Mutational analysis of a minibinder designed against YnaD

The target was YnaD, a putative N-acetyltransferase from Cyanobacteriota. The site lay mainly along one of its helices, where alanine and isoleucine sat among glutamines and charged residues.

Target sequence: MWIETQRLVLRDFQRKDLPALARILANPEVMKFSPTGILSAAQTQAKIEQFMISYQAVGFGKWAVMLRSNHTLIGYCGIAIETIDGQEQPELGYRLDPTIWGQGLATEAAGAALDDGFHRCQLPYLLGLVERANTASVRVLQKLGMSYVKETLFYGLQMDLYRLNR

Starting design, a helical minibinder of 73 residues: SDEEEADLEYELYEEAVELLKKAREKGMKEEAKRFYREMVRYWSEFIRSDDDDALYTILKMVEKIRDRTKESE

This is the structural model for those sequences.
């Protein structure tokens, strides 16, 4: 996988990405709205493996997000199959390094992943799960054209469910 | 130790991926898809808990894949 945007590249994770991603996912600001909290290096290794397994299982997953300007890994973004309301459904998600927040990069990455999901993957719709207090992520989903549907429980957390049909 | 746990987890991952590649080559496509999805679930459990029981569950899942792949030889 290789998706280029104005400022980013989205690509398959590789095992060599572990040190950079582990630093990002150990940051409490990044993981503030995560059910798990911060992740250890071992948990981050397992997360990269889970992304790579998803690529083989369904042809998509969470991609490594790279800055084009300096080739720095700044996080992940993509579509994963999640159990939502008792059904396996495609959910768009991302986590990015706080040093790049406020520059529209989350919307740029998520937009590219969304376009890939609808065009290459032919997904009929996409969901987004976000805690209401995570107003920055709510704005990202809204900028992508996703609409609020309802509240739902996801791993014991009360989440707002957003949706966009192809 | 955390390092030993990470090494074992990685070895199990590598073995599972190779077994599932072989299963696909043998035409076991639907079984391989099912096992890839189970791997995603079990890895999610390990990520959430980071405890020895989750790693043991991964080990048992890999053994299951290994046995199924041998049966088709």
């Amino acid at each position: 996988m290789w998706i280029e945007t104005q400022r980013l590249v989205l690509r398959d994770f590789q095992r060599k990405d572990l040190p950079a991603l582990a630093r990002i996912l150990a940051n409490p600001e990044v993981m503030k709205f995560s059910p798990t909290g911060i992740l250890s290096a071992a948990q981050t290794q397992a997360k990269i493996e889970q992304f790579m397994i998803s690529y083989q299982a369904v042809g998509f997953g969470k991609w490594a997000v790279m800055l084009r300007s300096n080739h720095t890994l700044i996080g992940y973004c993509g579509i994963a199959i999640e159990t939502i309301d008792g059904q396996e459904q495609p959910e768009l998600g991302y986590r990015l390094d706080p040093t790049i927040w406020g520059q529209g990069l989350a919307t740029e990455a998520a937009g590219a992943a969304l376009d890939d999901g609808f065009h290459r993957c032919q997904l009929p719709y996409l969901l987004g799960l976000v805690e209401r207090a995570n107003t920055a992520s709510v704005r990202v989903l809204q900028k992508l054209g996703m609409s609020y549907v309802k509240e739902t429980l996801f791993y014991g957390l009360q989440m707002d469910l957003y949706r966009l049909n192809r | 130790s955390d390092e030993e746990e990470a090494d074992l987890e990685y070895e199990l991952y590598e073995e599972a991926v190779e077994l599932l590649k072989k299963a696909r080559e043998k035409g076991m496509k639907e079984e391989a898809k099912r096992f890839y999805r189970e791997m995603v679930r079990y890895w999610s459990e390990f990520i959430r808990s980071d405890d020895d029981d989750a790693l043991y569950t991964i080990l048992k899942m890999v053994e299951k894949i290994r046995d199924r792949t041998k049966e088709s030889e």

All structures were predicted, and every effect on binding was judged from the computed interface rather than measured. Each mutant was built on the best design up to that point, called the template. Mutated positions always belong to the binder, and target residues are marked as such.

(1) R48A+D50E changed an arginine late in helix 2, which lay against target Y155, and an aspartate in the following loop, which touched target Q43. The mutant was much less likely to bind, by the model. It could not be placed reliably on the target, so no new contacts could be read. Alanine may have been too short to reach the tyrosine, although the loop mutation could also have contributed.

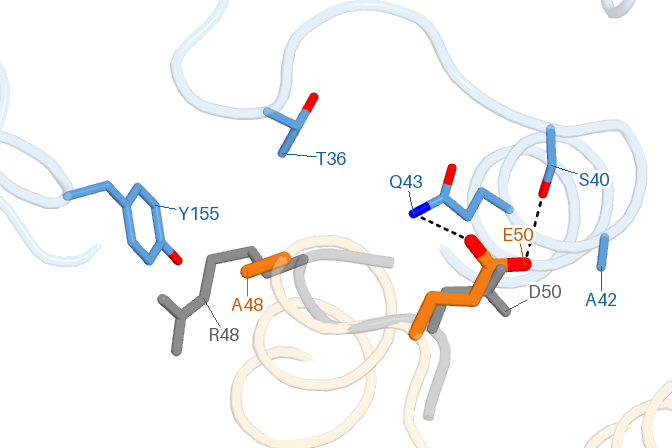
R48A+D50E beside target T36, S40, A42, Q43 and Y155, with old side chains in gray, new ones in orange and target residues in blue. In every panel, a dashed line is a polar contact in that particular model; only those that persist from model to model count as bonds in the text.

(2) S44Q+R48K altered two helix 2 residues: S44 hydrogen-bonded to target Q50, and R48 rested on target Y155. This mutant was predicted to bind far more tightly and became the template. Q44 and K48 kept those same contacts, while binder R24 gained a further hydrogen bond to target Q56 and binder I47 came against target Q50. The longer glutamine may have let the helix settle better, but its effect was not separated from that of the lysine.

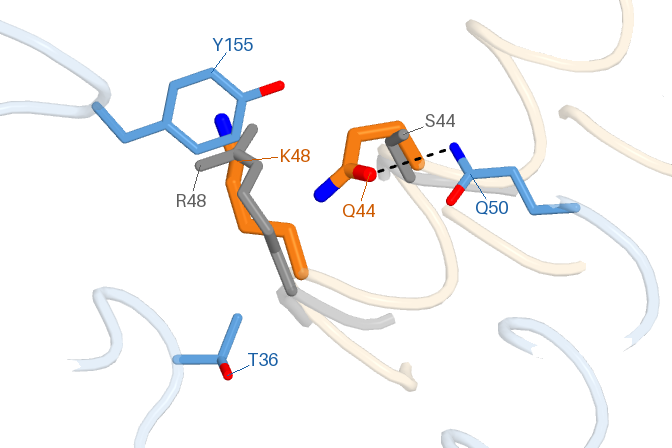
S44Q+R48K with target T36, Q50 and Y155.

(3) In R37G+Q44V, both on helix 2, the arginine had formed a salt bridge with target E88 and the glutamine a hydrogen bond with target Q50. The calculation strongly disfavored the pair. The binder shifted, leaving G37 only grazing target T83 and E88, and V44 against target T36 and Y155. Helix 1 gained contacts with target R15, A46 and I53 but lost its hydrogen bonds to target Q45. The original polar links had probably helped hold the binder in register.

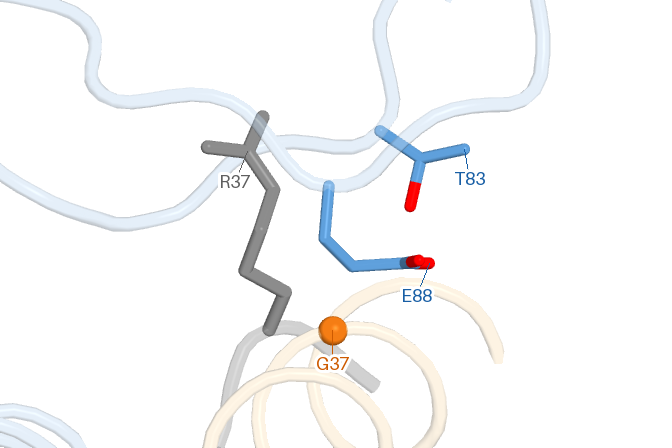
R37G near target T83 and E88, with the old binder superimposed on the new pose.

(4) R37I+W43M replaced the same bridge to target E88 and a helix 2 tryptophan that covered target A46, Q50 and I53 and hydrogen-bonded to target E49. The modelled interaction became much weaker, and no dependable arrangement emerged. Isoleucine cannot form a salt bridge, and methionine lacks the broad ring and NH donor of tryptophan, so either loss could have been responsible.

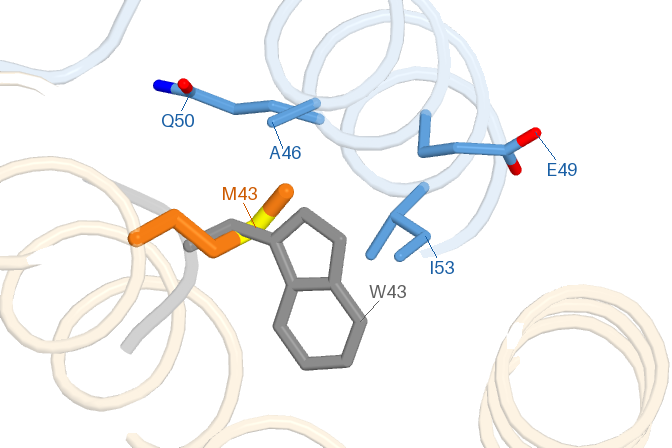
W43M with target A46, E49, Q50 and I53.

(5) Y36F+D50S removed the hydroxyl of a helix 2 tyrosine lying on target I53, Q56 and A57, and shortened the loop aspartate, which in this template hydrogen-bonded to target S40 and touched target Q43. Much weaker binding was predicted. Without a trustworthy pose, the contacts did not explain why such modest mutations cost so much.

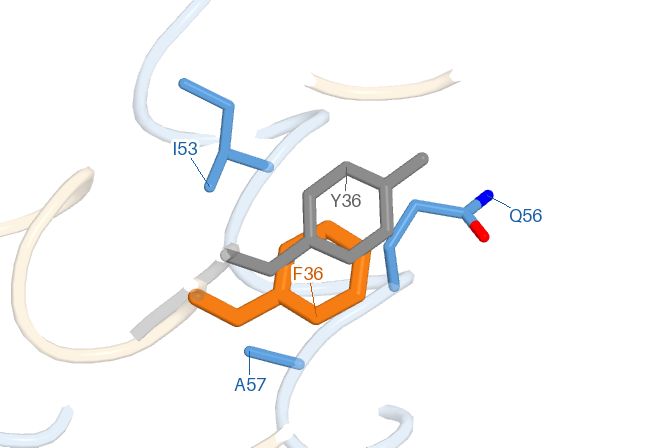
Y36F with target I53, Q56 and A57.

(6) E9K+Y36F combined that tyrosine mutation, again opposite target I53, Q56 and A57, with a charge reversal in helix 1. Binder E9 had hydrogen-bonded to target Q45 while sitting close to the like charge of target E49. The combination was expected to hurt greatly, and the binder's position was left uncertain. Lysine might have relieved the repulsion, but any such benefit was apparently outweighed, perhaps by disturbing the bond to target Q45.

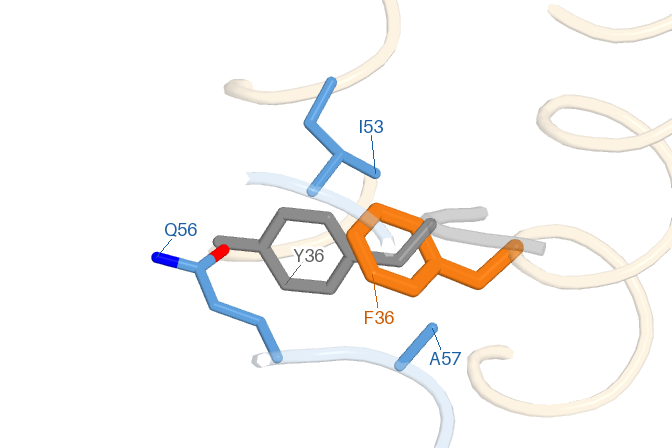
The Y36F mutation of E9K+Y36F, facing target I53, Q56 and A57.

(7) Y13K+W43N exchanged two aromatic residues for polar ones. Y13, in helix 1, had packed against target E49, M52 and I53, and W43 had contacted target A46, E49, Q50 and I53. By the model, binding became far less likely, with no well-defined complex. Removing both rings probably stripped much of the nonpolar cover from the patch around target I53.

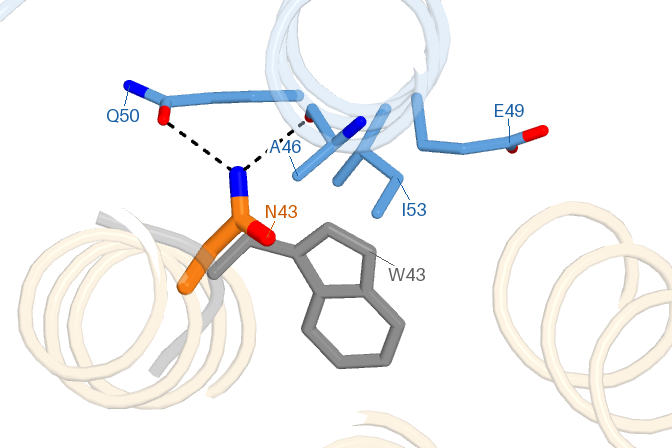
W43N with target A46, E49, Q50 and I53.

(8) E9Q+I47V neutralized the glutamate bonded to target Q45 and trimmed a helix 2 isoleucine that lay against target A46, K47 and Q50. The mutant was predicted to bind more weakly. Q9 still touched target Q45 but hydrogen-bonded to target E49 instead, and V47 kept a backbone hydrogen bond with target Q43 but no longer reached target Q50. Binder D7 gained a salt bridge to target R15, while binder R24, Y36 and V40 gave up contacts. A redirected hydrogen bond and looser packing plausibly outweighed the removal of the repulsion.

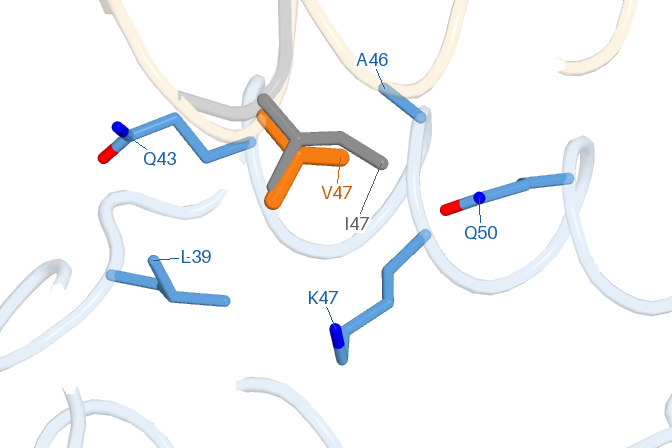
I47V among target L39, Q43, A46, K47 and Q50.

(9) E9H+Y10E changed neighbors in helix 1, the glutamate bonded to target Q45 and a tyrosine that both leaned on and hydrogen-bonded to target R15. The calculation heavily disfavored this mutant and gave no reliable placement. Glutamate could in principle pair with the arginine, but it may have been a poor substitute for a flat ring, and the histidine's share was unknown.

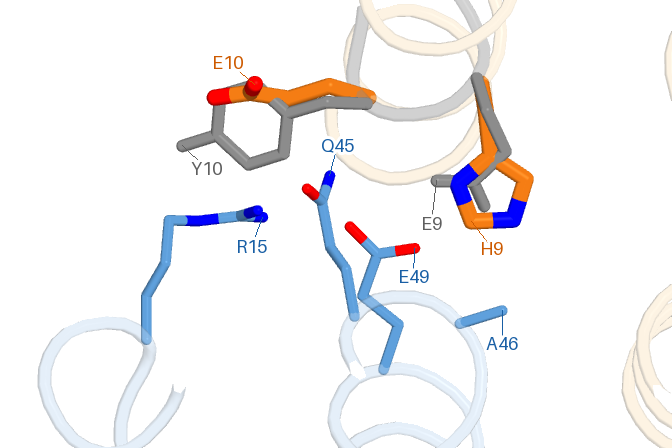
E9H+Y10E with target R15, Q45, A46 and E49.

(10) D50M+T57K replaced the loop aspartate that contacted target S40 and Q43, along with a helix 3 threonine that had no persistent contact with the target. The modelled interaction grew stronger, and both mutations were carried into the template. M50 gave up the hydrogen bond to target S40 and lay against target A42 as well as Q43, while K57 formed no lasting contact. Nonpolar packing on the alanine was the likelier cause, although an indirect effect of the lysine was not excluded.

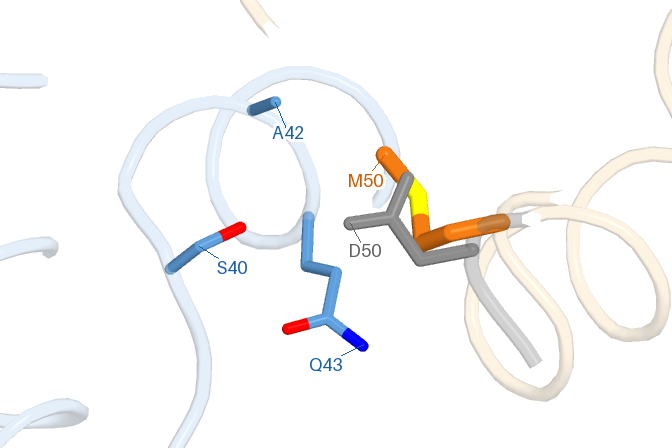
D50M with target S40, A42 and Q43.

(11) E9R+R34Q put arginine in place of the glutamate beside target Q45 and E49, and changed a helix 2 arginine that had no regular partner on the target. Binding was predicted to be far weaker, and the model did not settle on a pose. Since only E9 had been in steady contact, its replacement was the more probable cause.

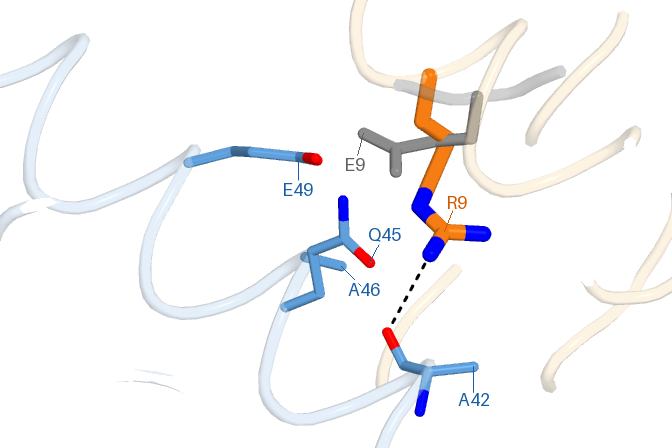
E9R with target A42, Q45, A46 and E49.

(12) E14D+V17L made two conservative mutations in helix 1, at residues that did not consistently touch the target. The pair was expected to hurt severely. No credible complex was obtained, and the template's contacts offered no explanation. The lower helix propensity of aspartate was one possibility.

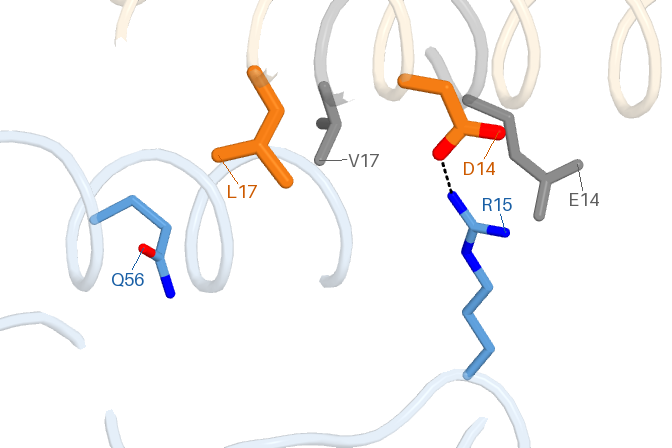
E14D+V17L with target R15 and Q56.

(13) V40L+W43M altered successive turns of helix 2. V40 had packed against target Q50, I53 and S54, and W43 had spanned target A46, Q50 and I53 while bonding to target E49. The modelled interaction weakened greatly. L40 preserved the valine's contacts, whereas M43 touched target E49, Q50 and I53 but lost the hydrogen bond and the contact with target A46. Binder E9 also lost its bond to target Q45. These changes suggested that the missing indole was the larger problem.

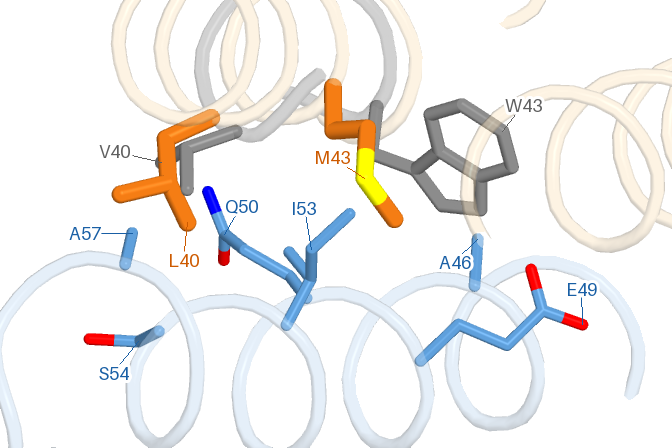
V40L+W43M with target A46, E49, Q50, I53, S54 and A57.

(14) R34Q+W43M changed the arginine with no stable target contact and the tryptophan facing target A46, E49, Q50 and I53. The model rated binding much less likely and could not position the binder with confidence. The result fitted a need for tryptophan here, although W43 was never mutated alone.

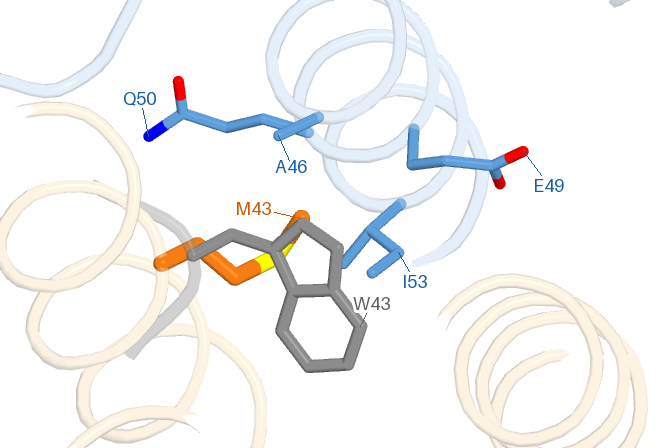
The W43M mutation of R34Q+W43M, beside target A46, E49, Q50 and I53.

(15) Y36F+V40I modified the tyrosine on target I53, Q56 and A57 and the valine on target Q50, I53 and S54. Predicted binding was essentially unchanged, and the template was retained. Both new residues lost touch with target I53 but kept their other contacts. The tyrosine hydroxyl therefore seemed dispensable in this setting, which cast suspicion on D50S and E9K in mutants 5 and 6, though those had a different template.

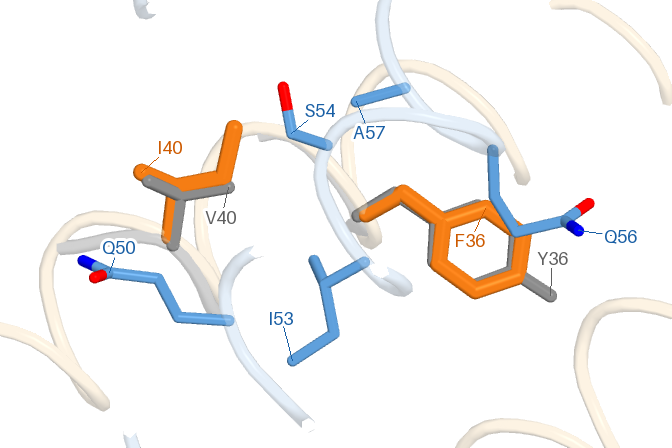
Y36F+V40I with target Q50, I53, S54, Q56 and A57.

(16) E9R+K70R replaced the glutamate bonded to target Q45 and a helix 3 lysine that made no sustained contact. The mutant was strongly disfavored by the calculation. R9 formed a salt bridge with target E49 and touched target A46, but the hydrogen bond to target Q45 disappeared. Binder A6 also let go of target A42 and Q45, and binder Y13 of target E49. The new charge pair apparently came at the cost of seating helix 1.

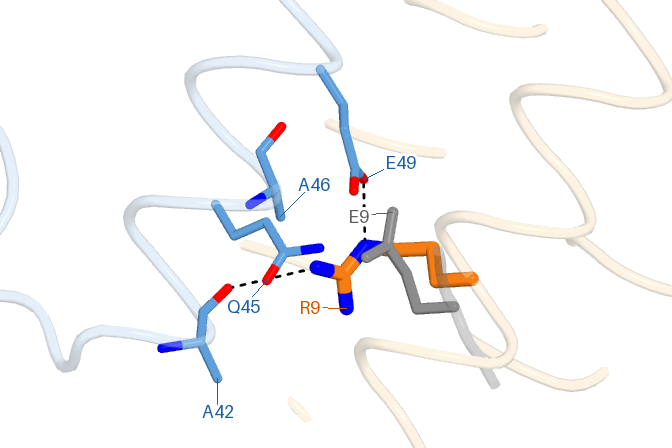
The E9R mutation of E9R+K70R, beside target A42, Q45, A46 and E49.

The best design overall was mutant 10, which carried S44Q+R48K+D50M+T57K relative to the start. Its interface was modelled with confidence, and it was predicted to bind far more tightly than the starting design.

Final sequence: SDEEEADLEYELYEEAVELLKKAREKGMKEEAKRFYREMVRYWQEFIKSMDDDALYKILKMVEKIRDRTKESE

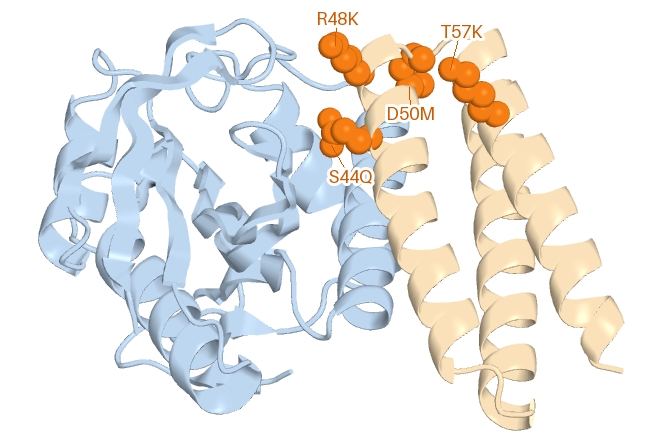
The final complex, with the target in pale blue, the binder in pale orange and side chains that differ from the start as orange spheres.

Overall, the predictions favored a binder that covered the target helix from A42 to A57 with aromatic and aliphatic side chains from two helices. At the center were binder Y13 and W43 around target I53, with the tryptophan also hydrogen-bonding to target E49. Around them, the calculation favored an aromatic ring at binder position 36, valine or isoleucine at 40, isoleucine at 47, methionine at 50 against target A42 and Q43, and tyrosine at 10 against target R15. Binder M39 and F46 added packing but were not varied. The preferred polar links ran from binder E9, R24, R37 and Q44 to target Q45, Q56, E88 and Q50, respectively.

The predictions argued against shrinking the central aromatics, removing the polar groups at binder positions 37 and 44, and replacing binder E9, despite its nearness to target E49. Even conservative mutations at binder positions 14 and 17 were disfavored. Because all mutations were made in pairs, these single-position preferences remained inferences, best supported at binder E9 and W43, where every mutant carrying a replacement was predicted to bind more weakly.